# Mutating a minibinder against AbiF

The target was a truncated form of the abortive infection bacteriophage resistance protein AbiF from Streptococcus mitis.

Target sequence: MMNTTDENIKVKNISVKYYALAPDKNSSMKEFLEFDKLKKKLARPVKKTGAKVIINESDEAFAKQFLFQTNYYDFSIYRKCLPKREDTTFSFQDCIELYEFNSFLRENLMKFTGKIELLIKSSIIHTLCSNYEGNLQKGECYLDKSIYKNENDYQEFIERIGMRLFELKAKSLPISHHVSNKDCKFPFWVVVPELTFGETTKIIEQLNDKFYSL

Starting 64-residue minibinder: MFFRSKYRGVAKSYESALEDQLEKLEEFEKVLNKMKENDEVRSLKKLVKGLKKFVRRFLREIKS

All structures and outcomes were computed rather than measured, with each mutation's effect inferred from a model's assessment of the predicted interface.

## L47→A

L47→A, in the binder's second helix, was predicted to weaken binding. The leucine had rested against target I116, and the variant could not be placed reliably on the target. Alanine was probably too short to preserve that hydrophobic contact.

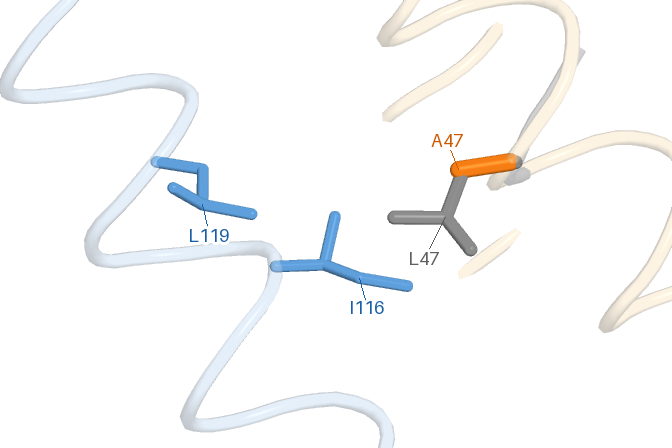
L47→A overlaid on the earlier design's pose near target I116 and L119, with the old side chain gray, the new one orange and target residues blue. Each close-up shows one of several predicted models, with close polar atoms joined by dashes; the text goes by what most predictions agree on, which may be fewer bonds.

## E27→R

In the first helix, E27→R brought a large predicted loss. The glutamate had lain against target F197 without forming a salt bridge. Arginine's greater length or opposite charge may have been unsuitable, but the modelled complex was too uncertain to tell.

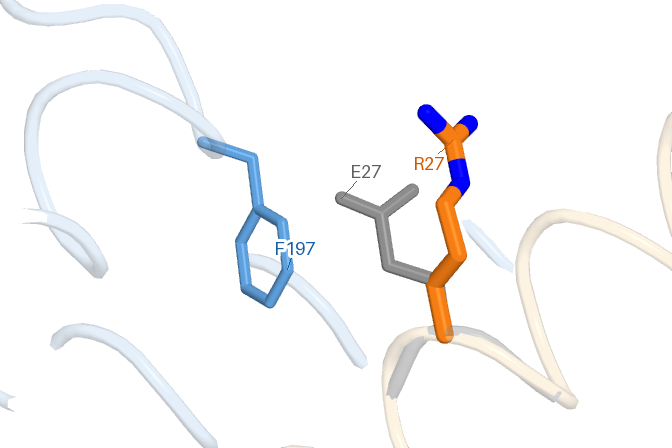
E27→R overlaid on the earlier design's pose beside target F197.

## Y14→N/F28→M/K36→P

Combining Y14→N and F28→M in the first helix with K36→P in the loop left predicted affinity about the same. Binder N14 kept the tyrosine's hydrogen bond to target N102 and added one to R106, but lost contact with L109. Binder M28 retained the phenylalanine's partners except target I116, while P36 met target T127 and Y212 instead of L214.

Elsewhere, binder K24 gained a salt bridge to target E117, binder K6 lost its bridge to D94, and binder L18 and L25 lost packing contacts. These changes may have cancelled out, and the starting design was kept.

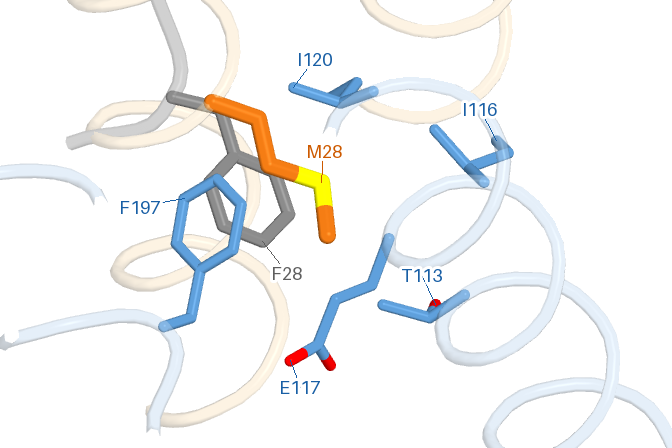
F28→M among target T113, I116, E117, I120 and F197.

## A17→L

The first-helix mutation A17→L was expected to reduce affinity. The alanine had made no consistent target contact, and the variant had no dependable placement, so contacts did not explain the loss.

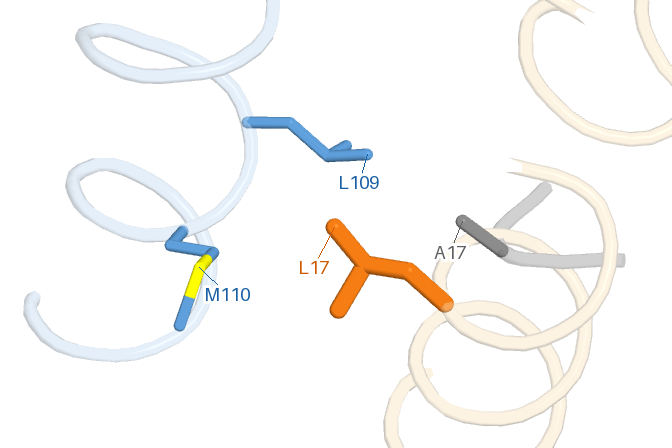
A17→L near target L109 and M110.

## F28→M

On its own, F28→M gave a predicted loss. The aromatic ring had spanned target T113, I116, E117, I120 and F197, a broad patch that a slender, flexible methionine might cover less well. No reliable complex emerged to confirm this. Since the earlier triple mutation was roughly neutral, Y14→N, K36→P or both had apparently compensated.

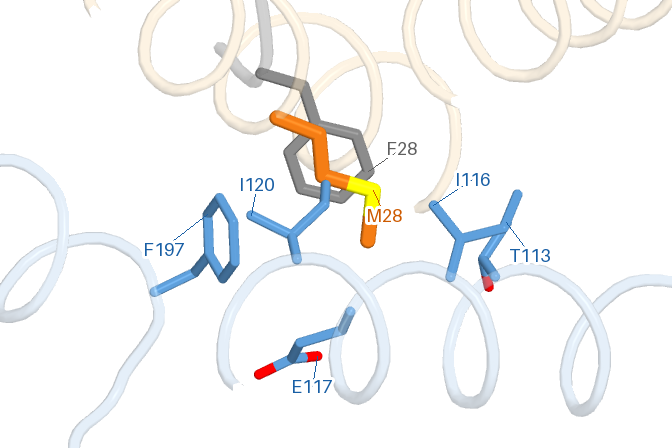
F28→M with target T113, I116, E117, I120 and F197.

## L44→F

With L44→F in its second helix, the binder was predicted to bind far more weakly. The leucine had nestled against target L119 and I120, whereas the variant's position was uncertain. Phenylalanine is also hydrophobic, so its larger, rigid ring was the likelier problem.

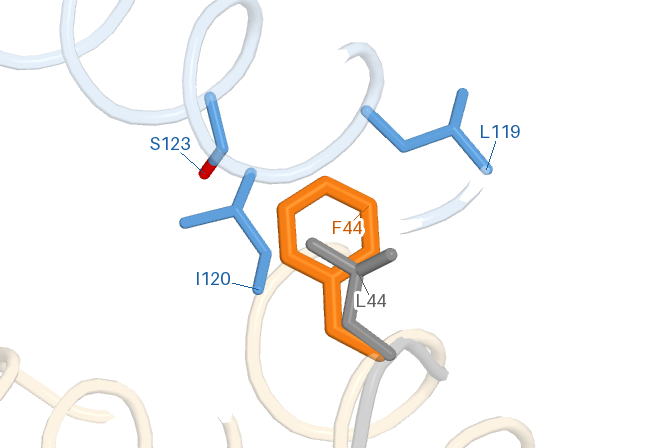
L44→F overlaid on the earlier design's pose near target L119, I120 and S123.

## Q21→F

Q21→F, in the first helix, was expected to reduce affinity sharply. The glutamine had both touched target T113 and hydrogen-bonded to it. A phenylalanine side chain adds bulk and cannot make that bond. Either difference could have mattered, although the model offered no trustworthy arrangement to inspect.

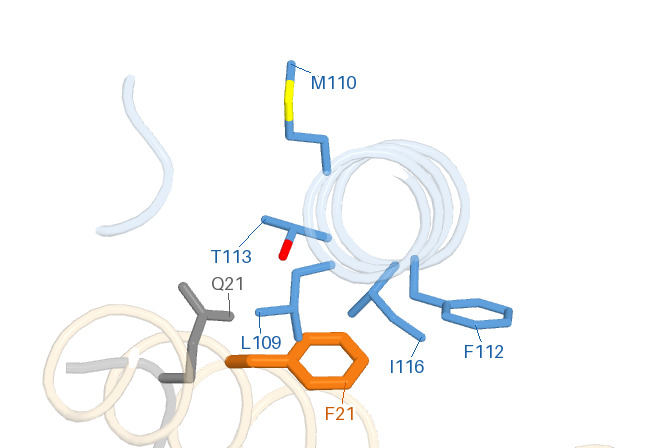
Q21→F among target L109, M110, F112, T113 and I116.

## A11→N/M35→A/E40→K

A11→N/M35→A/E40→K, in the first helix, loop and second helix respectively, produced a large predicted loss. Binder A11 had sat against target F101, binder M35 had covered S123 and I124, and binder E40 had only grazed S123. The new contacts could not be established. Added polarity beside an aromatic ring, a shortened loop side chain and a reversed charge were all plausible causes, but none was tested alone.

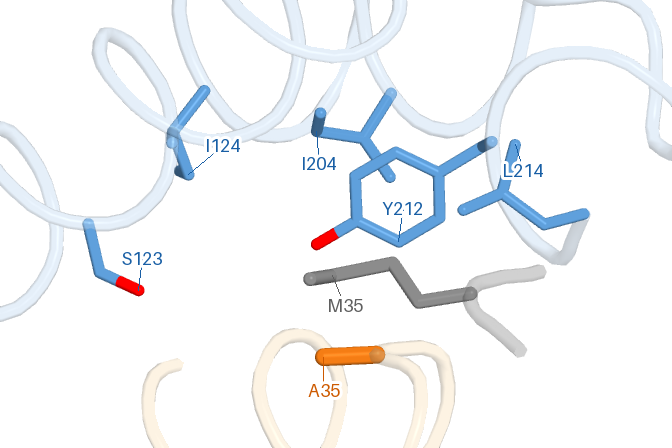
M35→A near target S123, I124, I204, Y212 and L214.

## L51→Q

L51→Q, in the second helix, was expected to enhance affinity greatly, and this variant replaced the starting sequence as the best design so far. Glutamine lay against target F112 and I116, just as leucine had. Farther away, binder K34 gained a backbone hydrogen bond to target Y212.

Glutamine can pack through its methylene groups while offering a polar tip, which may have suited this site. Still, the unchanged local partners did not explain so large a gain.

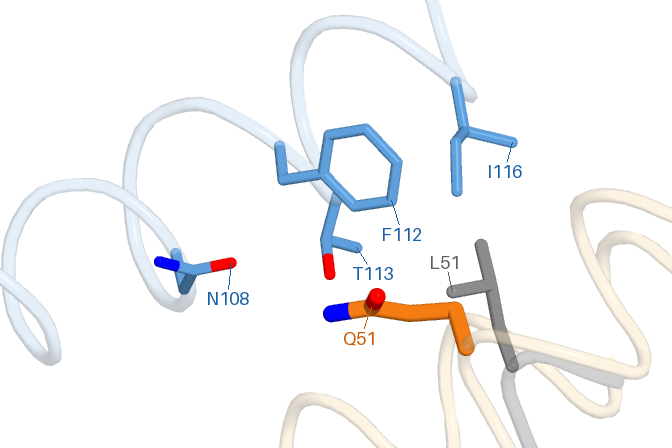
L51→Q among target N108, F112, T113 and I116.

## K6→L/S13→Q/K34→M

Adding K6→L/S13→Q/K34→M, all in the first helix, gave a further predicted gain, and all three were carried forward. At binder position 6, salt bridges to target D94 and E97 gave way to packing against F90, D94 and L98. Binder M34 leaned on target I204 and E205, giving up the lysine's bridge to E205 and backbone bond to Y212. Binder Q13 merely brushed target C81, where serine had had no steady partner.

Binder R4 and K30 took over the salt bridges to target E97 and E205, respectively, so the design may have gained hydrophobic contact while keeping those charges paired. Some contacts disappeared, including binder Q21's hydrogen bond to target T113. No single mutation could be credited.

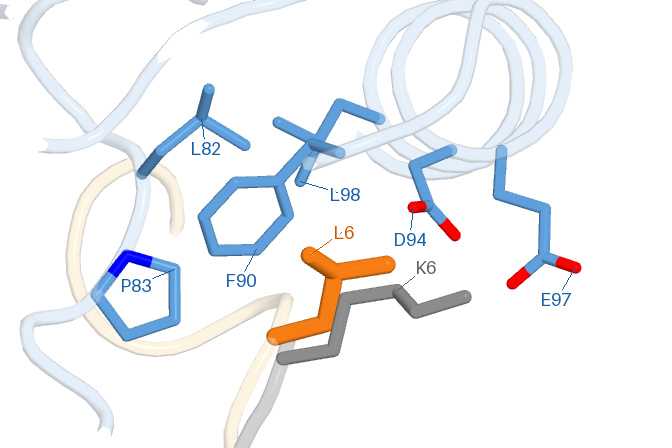
K6→L among target L82, P83, F90, D94, E97 and L98.

## L6→V/L44→M/F54→Y

The variant L6→V/L44→M/F54→Y, which altered both helices, was predicted to bind more weakly than the best design so far. The shorter V6 touched target P83 in place of F90, D94 and L98. Binder M44 still met target L119 and I120, while binder Y54 kept the phenylalanine's contact with F104 but lost L105. Thinner hydrophobic packing was a reasonable explanation, though the three effects could not be separated.

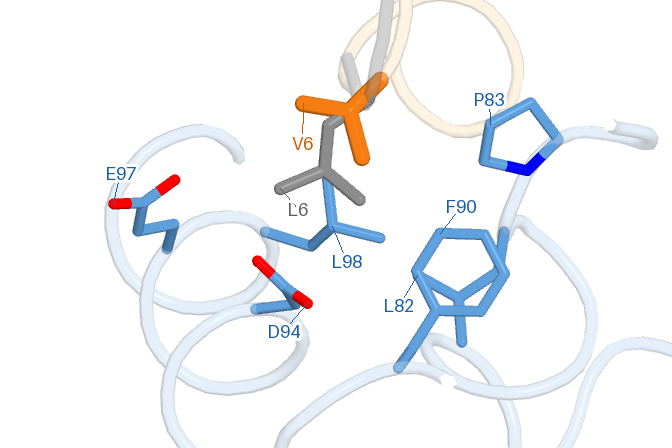
L6→V among target L82, P83, F90, D94, E97 and L98.

## L44→I

L44→I was predicted to tighten binding and joined the best design so far. Isoleucine kept the contacts with target L119 and I120 and also reached I116. Along the same helix, binder E40 settled against target S123, and binder V48 against I116.

Leucine and isoleucine are the same size but branch at different carbons. Together with the phenylalanine result, this suggested that shape mattered here more than added bulk.

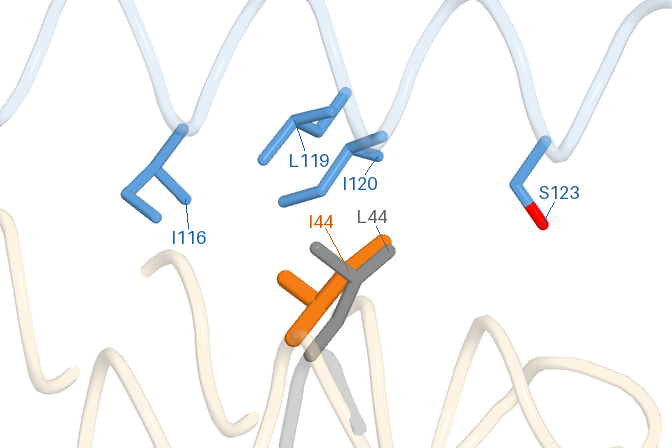
L44→I beside target I116, L119, I120 and S123.

## V10→L/Y14→L/Q21→V

For V10→L/Y14→L/Q21→V, along the first helix, predicted affinity fell steeply. Binder V10 had fitted among target C81, L98, F101 and N102. Binder Y14 had hydrogen-bonded to target N102 while covering L105, R106 and L109, and binder Q21 had bonded to the backbone of L109.

The model found no convincing way to dock the variant. Crowding at position 10 or the removal of hydrogen-bonding groups could have been responsible, since a hydrophobic patch still has limited space and polar atoms to satisfy.

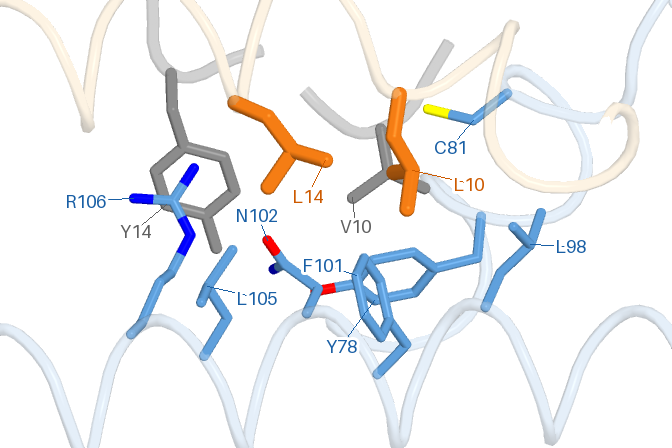
V10→L and Y14→L among target Y78, C81, L98, F101, N102, L105 and R106.

## E27→L

E27→L was expected to reduce affinity. Like glutamate, leucine rested on target F197, and binder Q21 regained its hydrogen bond to T113. However, binder L25 lost contact with target F112, binder I44 lost I116, and binder Q51 lost a hydrogen bond it had by then formed with N108.

With both arginine and leucine disfavored, glutamate's charge may have helped position the binder, although its direct contact did not reveal how.

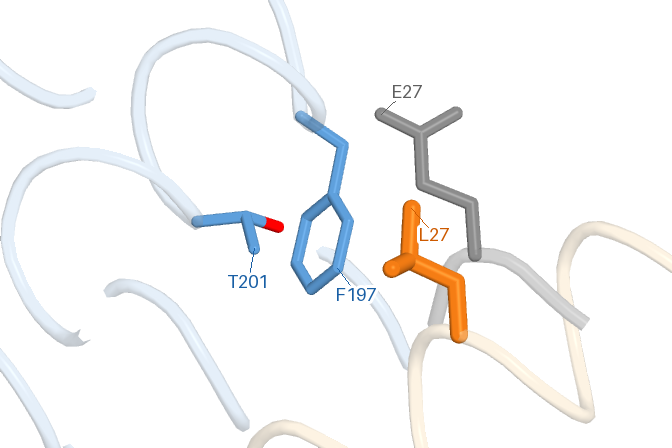
E27→L beside target F197 and T201.

## K36→H

The loop mutation K36→H made no appreciable difference to predicted affinity and was not kept. Lysine had lain against target L214, whereas histidine only skimmed Y212, S213 and L214. Neighboring binder M35 gained contact with target I120, perhaps offsetting the lighter touch.

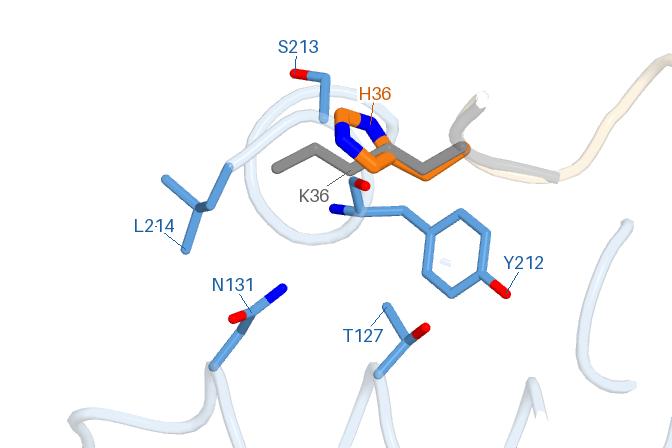
K36→H near target T127, N131, Y212, S213 and L214.

## L18→K

L18→K, in the first helix, led to a predicted loss. Leucine's packing against target L109 was exchanged for a hydrogen bond from lysine to target N108. Binder A17 picked up contact with L109, but binder Q21, L25 and I44 lost their packing against target T113, F112 and I116, respectively. The new bond apparently did not repay these losses.

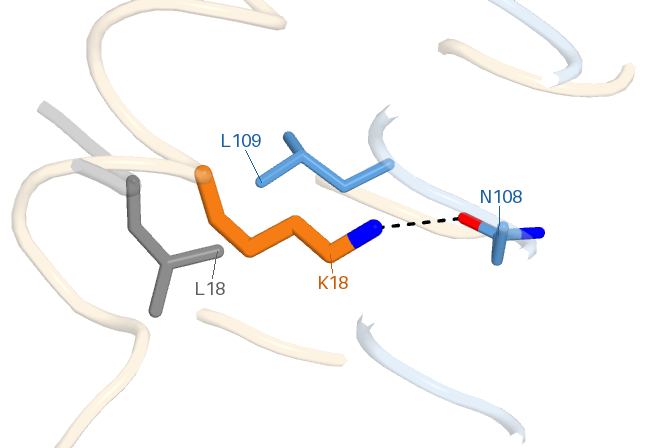
L18→K beside target N108 and L109.

## The final design and what the predictions favor

The best design overall carried K6→L/S13→Q/K34→M/L44→I/L51→Q. It had a confidently modelled interface and was predicted to bind far more tightly than the starting design.

Final sequence: MFFRSLYRGVAKQYESALEDQLEKLEEFEKVLNMMKENDEVRSIKKLVKGQKKFVRRFLREIKS

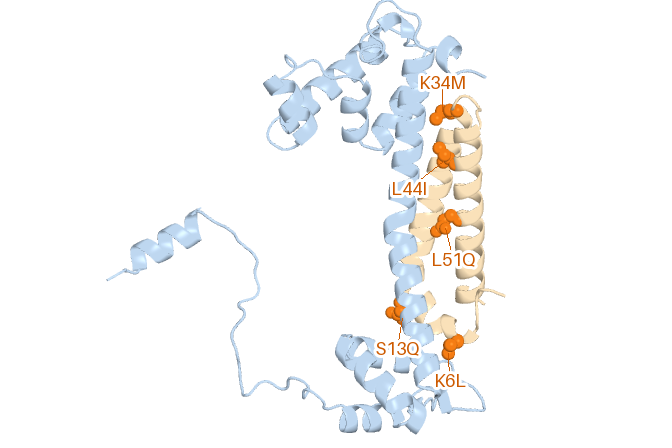
The final complex, with the target pale blue, the binder pale orange and side chains that differ from the start as orange spheres.

The predictions favored two binder helices presenting closely fitted hydrophobic side chains. Binder L6, Y7, V10, A11, Y14 and L18 covered the target surface around L98, F101, L105 and L109, supported by binder F54 and F58. Around target I116 and I120, the preferred binder residues were an aromatic F28, a branched I44 and a leucine rather than alanine at 47.

Polar groups were favored at particular binder positions. Glutamine at 51 gave the largest predicted gain and, in the final design, hydrogen-bonded to target N108. Binder Y14 and Q21 bonded to target N102 and the L109 backbone, binder R4 paired with target E97, and glutamate was the best residue tried at 27. The support for binder L6, Q13 and M34 applied only to the group, while loop position 36 appeared tolerant.

The predictions argued against bulkier hydrophobic residues at binder positions 17, 21 and 44, against lysine at 18, and against trading hydrogen-bonding side chains for hydrophobic ones simply because the nearby target surface was nonpolar.